Interviewer: The target is phosphoserine phosphatase from a Candidatus Bathyarchaeota archaeon, and the binder is a 64-residue minibinder.

Target sequence: MLVSFVKSRFKLVAFDLDGTLTRITSVWEYLHTRFGTIGKARVNADLFFRGCISYEEWARLDTSLWRGIPAKDVMEALSEIEYVDGAEYVMDALRSAGVRTLIISAGLQELADIAARRLGVDYAIANRLVVVDGILTGGIEVRVGIGDKGRILRSFMEFLCIDRGAVAAVGDDISDISLFEEAGFRIAFNPKVEAVRKVADVVVESADLRSILPYLMEF

Starting binder: MSDFDSDDLEDLLRAVLAAMTFFSLDTLIEYLEERADETDDPRAKRRLQRQAIIAEDILQRFRR

The predicted pose of the binder on its target:
């Protein structure tokens, strides 16, 4: 009885992680601060801005600074990250309406997995730290680079047999432009960049993620 | 800067936006300003200063 009255026209909603679901804007900086590597991370930034390394090479050099850190210490640090108000409520509402949820992040799979478990998100894709015998090797499996989010979303749509018209995306990052290009409906949540605002179907500026629900749910 | 090449501005912006994966805006602005101060080559210094301005503009819109 109750179920037929609460609906969504969407079957999949994809979310960015850093700065959209979490209160931090970069899990990379968060870990550099926690482990005292911010100074050496600035050297990697210098190499990037001088054109000496690619974005993917920057990621690998950054994670190399964490070689030898116990994975347990990384997980403890990541577990302390706070989420945007209303995030768990939104995921519950979408799940109750039969909507699948997905995190696509240029950050770390370790945070995406914690967030997915904490918030009840169905799928989470990000970059995976390489761990051997409980210790970070300094390596990373890069799965989400610049411009990759749209391709990954498309792969999930094919996997789930969901038409683009039934897919919404929620984000605010430069890589979200490719995500937004693939989604059928685009919500910019607290957008920082004018280009994101221009391609979004709706702009939501709020301290509480519940503010996106009117655009995703039918009553 | 009315005759400025828009492709150069897009390249500067793209680098700043890519760097936001790795740094908060506050950290990025501090880095770019410090690096510009340390840079003697006028062309490189100008690029870094312009990127710092781009990052500052983004931050102001983010804070409102």
């Amino acid at each position: 009885m109750l179920v037929s009255f609460v609906k969504s026209r969407f079957k999949l909603v994809a979310f960015d992680l850093d700065g959209t679901l979490t209160r931090i804007t970069s899990v990379w900086e968060y870990l550099h601060t926690r482990f005292g590597t911010i100074g050496k991370a600035r050297v990697n930034a210098d190499l990037f801005f001088r054109g000496c390394i690619s974005y993917e090479e920057w990621a690998r050099l950054d994670t190399s600074l964490w070689r030898g850190i116990p994975a347990k210490d990384v997980m403890e640090a990541l577990s302390e990250i706070e989420y945007v108000d209303g995030a768990e409520y939104v995921m519950d509402a979408l799940r109750s309406a039969g909507v699948r949820t997905l995190i696509i992040s240029a950050g770390l799979q370790e945070l995406a997995d914690i967030a997915a478990r904490r918030l009840g998100v169905d799928y989470a894709i990000a970059n995976r730290l390489v761990v051997v015998d409980g210790i970070l090797t300094g390596g990373i499996e890069v799965r989400v680079g610049i411009g990759d989010k749209g391709r990954i979303l498309r792969s999930f749509m094919e996997f789930l047999c969901i038409d683009r018209g039934a897919v919404a995306a929620v984000g605010d990052d430069i890589s979200d432009i490719s995500l937004f290009e693939e989604a059928g409906f685009r919500i910019a949540f607290n957008p920082k960049v004018e280009a994101v605002r221009k391609v979004a179907d709706v702009v939501v500026e709020s301290a509480d993620l519940r503010s996106i629900l009117p655009y995703l749910m039918e009553f | 800067m009315s005759d400025f090449d828009s492709d150069d501005l897009e390249d500067l912006l793209r680098a700043v936006l890519a760097a936001m994966t790795f740094f908060s805006l506050d950290t990025l602005i501090e880095y770019l300003e410090e690096r510009a101060d340390e840079t003697d080559d006028p062309r490189a210094k100008r690029r870094l200063q312009r990127q710092a301005i781009i990052a500052e503009d983004i931050l102001q819109r983010f804070r409102r």

What is the site like?

Designer: It is largely helical. Target W28, F48, F49, Y55 and W58 offer aromatic surfaces, alongside charged E29, R42, D46, R50 and K192. The structures and effects I describe are all computed predictions, untested by experiment.

Interviewer: Each binder mutant is compared with the reference, the best design so far, and its substitutions carry forward only if it improves on it. What about F4Y with F62M?

Designer: This mutant is predicted to bind better and becomes the reference. Loop position 4 has no steady contact either way. In helix 3, flexible M62 lies against target K192, as the phenylalanine does. The contacts don't explain the gain.

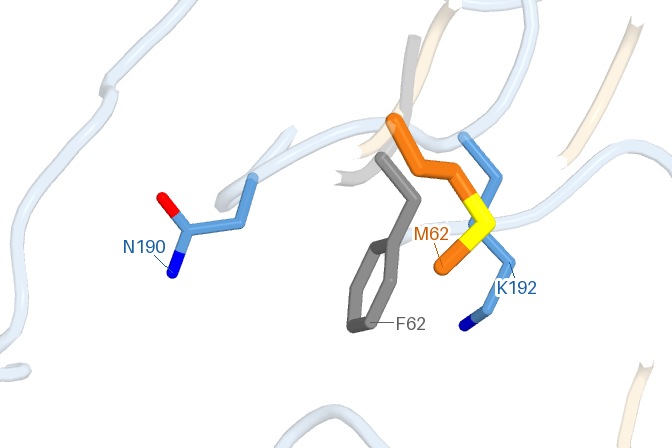
F62M near target N190 and K192, with the old side chain gray, the new one orange and target residues blue. Only one of the repeated predictions is pictured each time, with dashes for its possible hydrogen bonds; the discussion ignores those that don't recur across predictions.

Interviewer: And L28M with R61D?

Designer: That pair is predicted to bind far worse. Position 28 in helix 2 still meets target F49, whose backbone gains a hydrogen bond from binder R47. Position 61 in helix 3 stays off the interface. Losing leucine's branched shape or reversing a charge might be responsible.

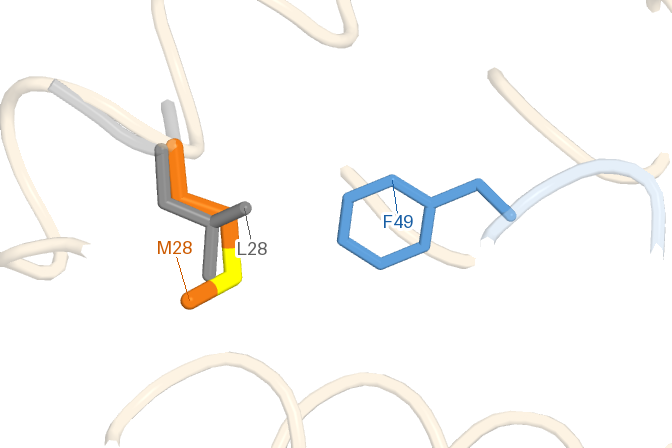
L28M beside target F49.

Interviewer: What do F22M and L25I do?

Designer: Predicted binding is far worse. At the end of helix 1, M22 keeps the backbone hydrogen bonds and aromatic neighbours of F22, trading target A59 for D62. Position 25 in helix 2 has no steady contact, and binder T21 loses its hydrogen bond to target Y55. Neither substitution can be blamed alone.

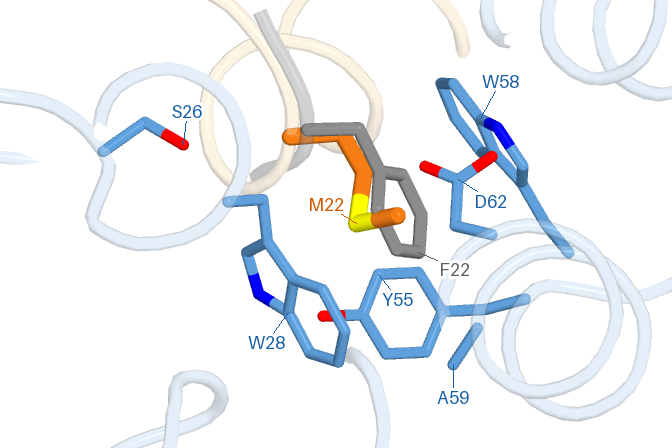
F22M among target W28, Y55, W58, A59 and D62.

Interviewer: How about I58E with M62W?

Designer: The mutant is predicted to bind far worse, and its placement is uncertain. In the reference, these helix 3 residues rest against target V193 and K192, respectively. A charge and a bulky ring may fit poorly against those hydrocarbon surfaces.

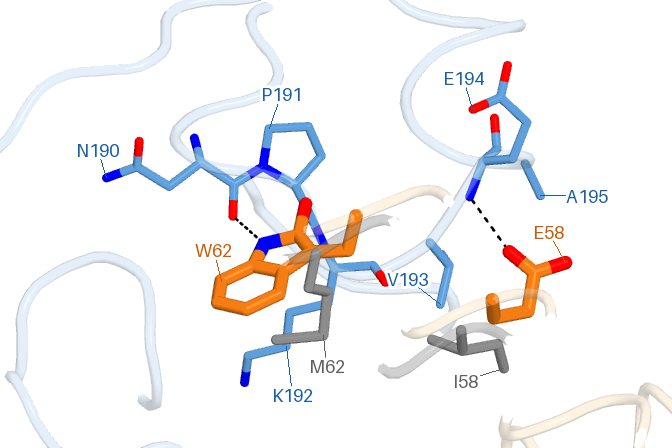
I58E and M62W near target K192 and V193.

Interviewer: F23W with I58V?

Designer: It is predicted to bind worse. In the loop after helix 1, F23 nestles among target I38, A41, A45 and W58. Tryptophan reaches target R42 but loses I38 and W58, perhaps because it is too large. The shorter binder V58 only grazes target K192 and V193, which could also contribute.

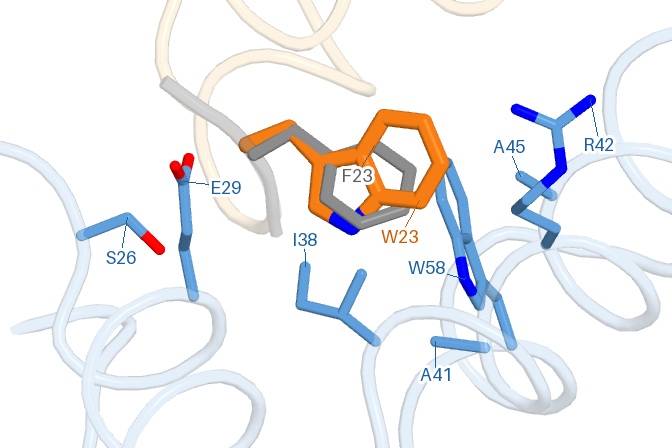
F23W among target I38, A41, R42, A45 and W58.

Interviewer: What happens with F23N and M62H?

Designer: Binding is predicted to be far worse, with no reliable docking arrangement. Small, polar asparagine probably cannot fill the hydrophobic space around binder F23, though histidine may also disturb the contact with target K192.

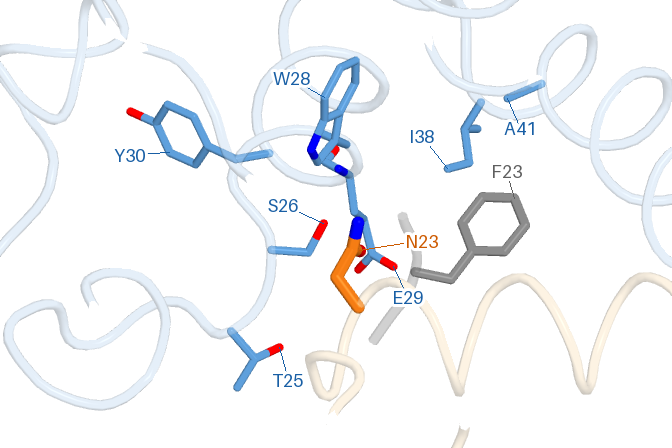
F23N laid onto the reference pose, near target E29, I38 and A41.

Interviewer: And L17R with Y31W?

Designer: This one is predicted to bind better, so both carry forward. In helix 1, R17 keeps leucine's contact with target I174. In helix 2, W31 gives up tyrosine's contacts with target D46 and F49, including a hydrogen bond, and spreads over I38, A41, R42 and A45. The broad ring may suit that largely nonpolar patch. But other contacts shift too: binder Y4, D5 and M20 now reach target F48, G51 and I174, respectively.

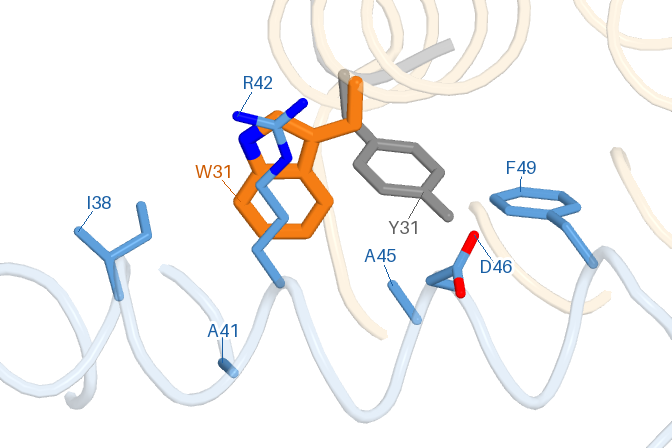
Y31W with target I38, A41, R42, A45, D46 and F49.

Interviewer: How does V16F with L48W fare?

Designer: It is predicted to bind far worse. F16 in helix 1 makes fuller contact with target F49, while position 48 in helix 3 loses that ring and only brushes target D46 and R50. Binder Y4 and D5 lose their contacts. The larger residues may crowd this region.

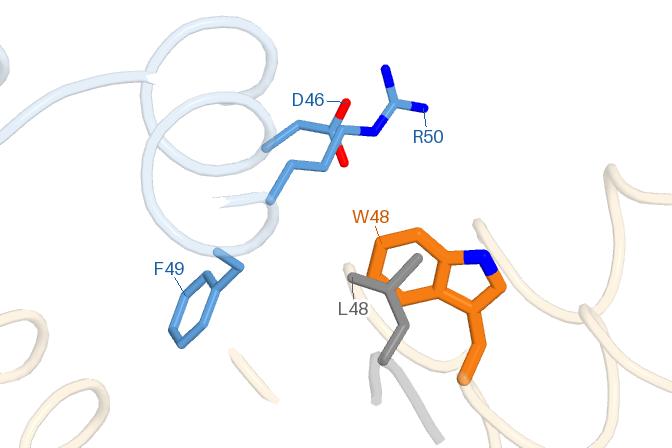
L48W near target D46, F49 and R50.

Interviewer: What about F22Q with M62Q?

Designer: Together they are predicted to make binding far worse. Q22 hydrogen-bonds to target Y55 and Q62 to the backbone of target K192, but position 22 loses its packing against target Y55 and A59. New polar bonds may not repay the lost nonpolar contact.

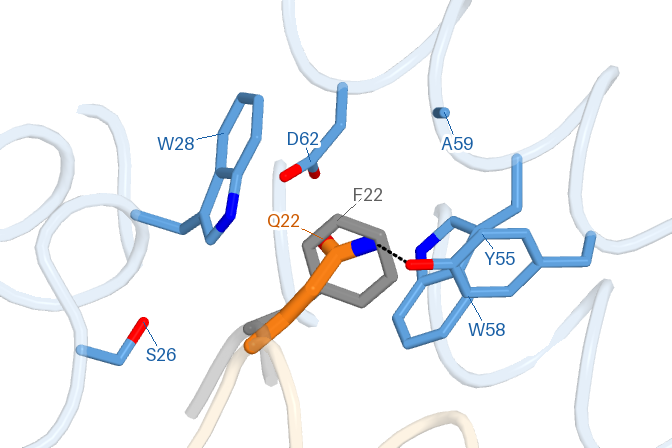
F22Q among target W28, Y55, W58 and A59.

Interviewer: E34M with I58G?

Designer: Far worse binding is predicted. E34 in helix 2 forms a salt bridge with target R42, whereas methionine finds no steady partner. Position 58 only skims the target either way, but glycine could destabilize helix 3.

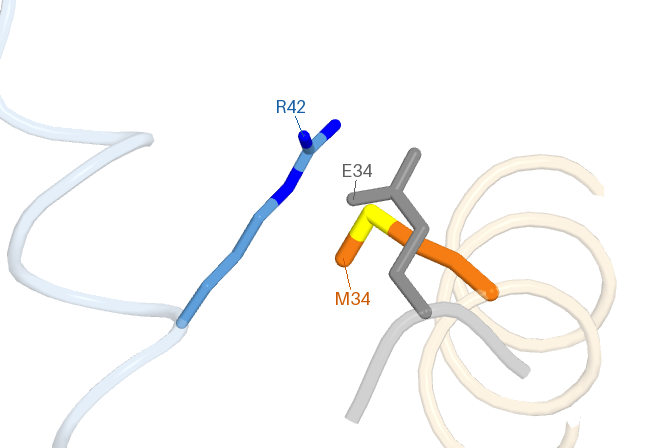
E34M beside target R42.

Interviewer: And L28N with I58V?

Designer: This mutant is predicted to bind far worse and cannot be placed with confidence. L28 covers target F49, a ring that polar asparagine probably suits poorly. Position 58 makes only slight contact in the reference, but its share is not isolated.

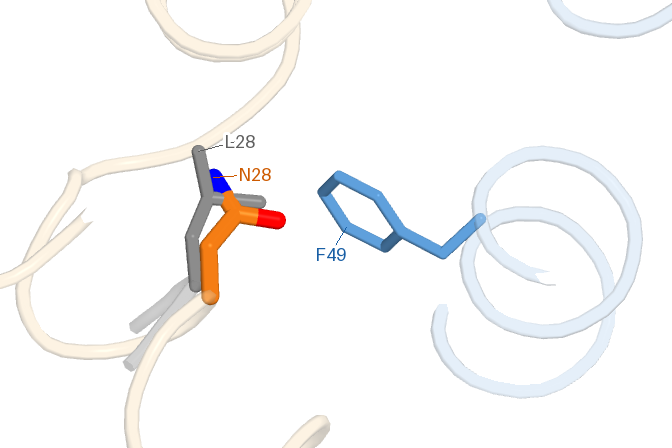
L28N laid onto the reference pose, beside target F49.

Interviewer: What do T21K and T39Y do?

Designer: The pair is predicted to bind far worse, even though loop residue Y39 gains hydrogen bonds to target D46 and R50. In helix 1, K21 loses threonine's hydrogen bond to target S175 and its contacts with target Y55 and A106. Lysine may be too long for that spot.

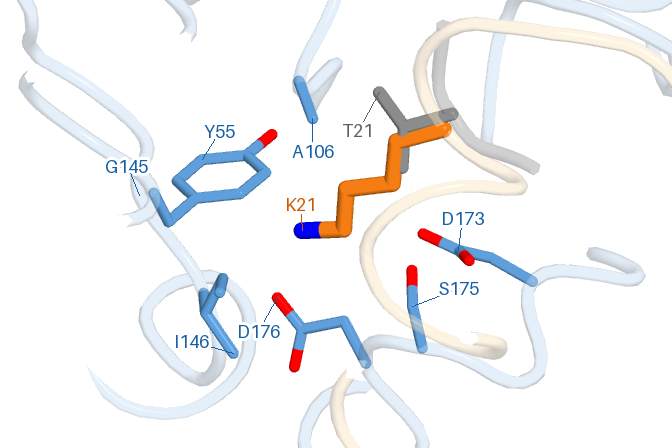
T21K near target Y55, A106 and S175.

Interviewer: How about F22Q with F23K?

Designer: Predicted binding is far worse, and no dependable arrangement emerges. The reference's F22 sits among target aromatics, while its F23 touches target E29, H32, I38, A41 and W58. Burying polar and charged groups in their place is probably costly.

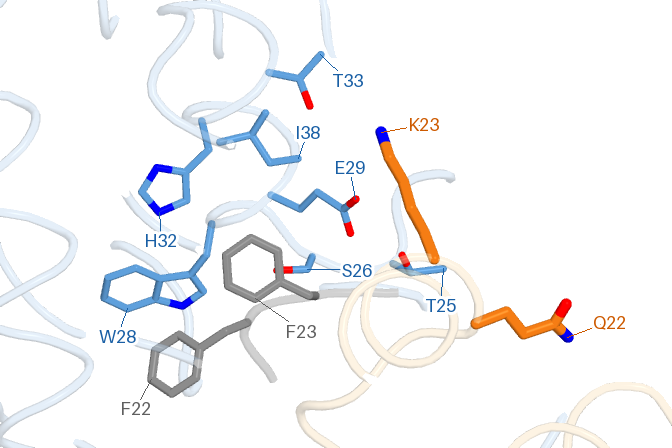
F22Q and F23K laid onto the reference pose, near target W28, E29, H32 and I38.

Interviewer: M1R with V16Y?

Designer: It is predicted to bind far worse. Position 1, previously free, just grazes target G51, and Y16 leans on target F49 more than valine does. Binder D5 and A15 lose contacts, and R47 loses a hydrogen bond to the target F49 backbone. As with V16F, a ring here may displace its neighbours.

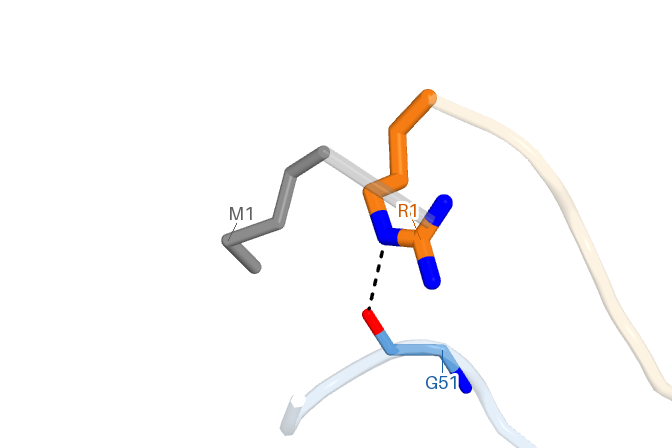
M1R near target G51, with the old binder laid onto the new pose.

Interviewer: What happens with R17M and M20E?

Designer: The mutant is predicted to bind far worse, and the binder shifts position. Both helix 1 residues lose target I174. E20 reaches target K192 but also approaches target D173, where the negative charges may repel.

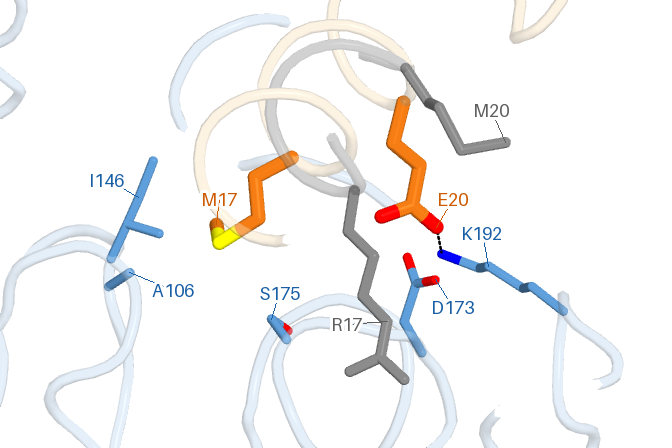
R17M and M20E near target D173 and K192, with the old binder laid onto the new pose.

Interviewer: And A19W with F23S?

Designer: Far worse binding is predicted, with the placement unresolved. A19 in helix 1 tucks against target F49 and W58, where tryptophan may not fit, while serine removes the large hydrophobic side chain at 23. Either could account for it.

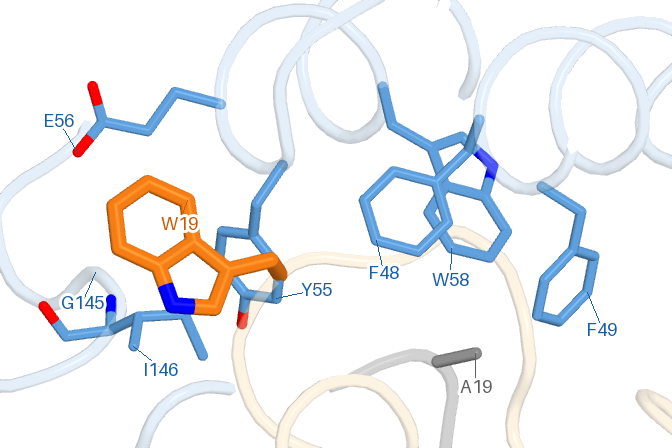
A19W laid onto the reference pose, near target F48, F49, Y55 and W58.

Interviewer: What about F22M with A44I?

Designer: This mutant is predicted to bind better and becomes the reference. M22 retains backbone hydrogen bonds to target S26 and E29 and contacts with W28, Y55 and W58, again swapping A59 for D62. In helix 3, I44 rests against target R50, which alanine hardly reaches. The contrast with F22M plus L25I suggests that the partner substitution matters, although the reference differs too.

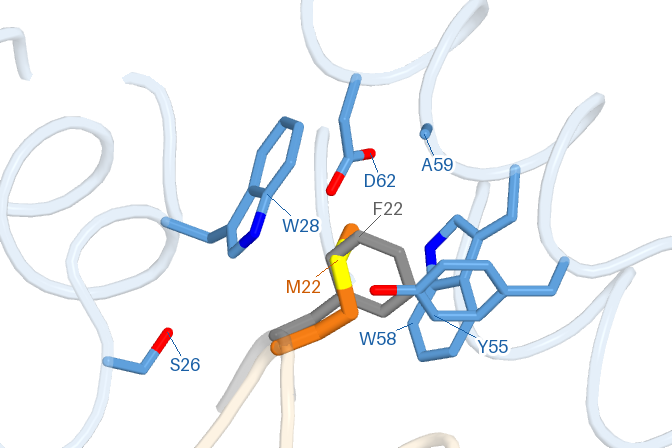
F22M among target W28, Y55, W58, A59 and D62.

Interviewer: And M22S with Q51L?

Designer: That pair is predicted to bind far worse, with no trustworthy placement. Serine probably leaves the target's aromatic pocket underfilled. In helix 3, leucine cannot reproduce the hydrogen bond from Q51 to the target F49 backbone.

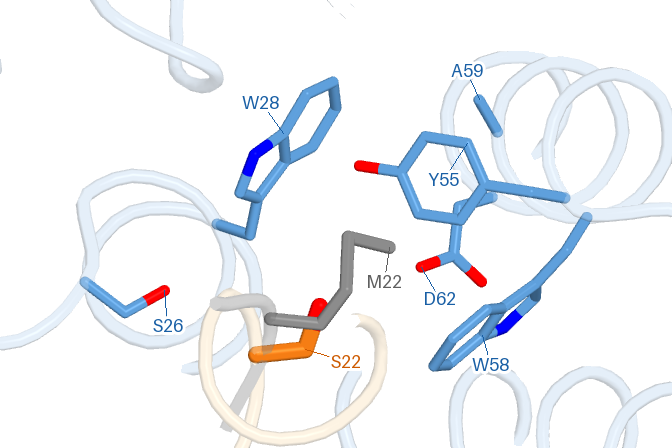
M22S among target W28, Y55, W58 and D62.

Interviewer: Which design is best overall?

Designer: The one carrying F4Y, L17R, F22M, Y31W, A44I and F62M. It is predicted to bind far better than the start, with a confidently modelled interface.

Final binder: MSDYDSDDLEDLLRAVRAAMTMFSLDTLIEWLEERADETDDPRIKRRLQRQAIIAEDILQRMRR

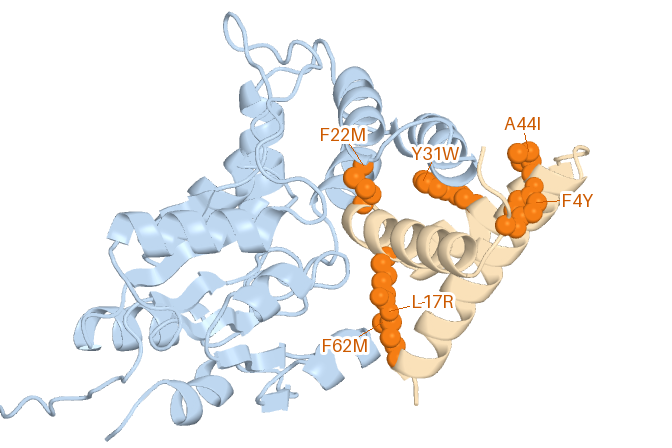
The final complex, with the target pale blue, the binder pale orange and side chains that differ from the start as orange spheres.

Interviewer: What does this target want from a binder?

Designer: The substitutions come in pairs, so single-position rules are inferences. The predictions favor a hydrophobic centre: methionine or phenylalanine at binder 22 against target W28, Y55 and W58, phenylalanine at 23, and tryptophan at 31 over target I38 and A41. Around target F49, they favor small A19 and leucines at 28, 32 and 48. At the edges, binder M20, I44 and M62 supply nonpolar contact with target I174, R50 and K192, respectively.

They also favor keeping the polar links: binder S24 and T27 to target E29, binder E34 to target R42, binder R35 to target D46, and binder R47 and Q51 to the target F49 backbone. They disfavor polar side chains at binder 22, 23 and 28, large rings at 16, 19 and 48, lysine at 21, negative charge at 20 or 58, and glycine at 58.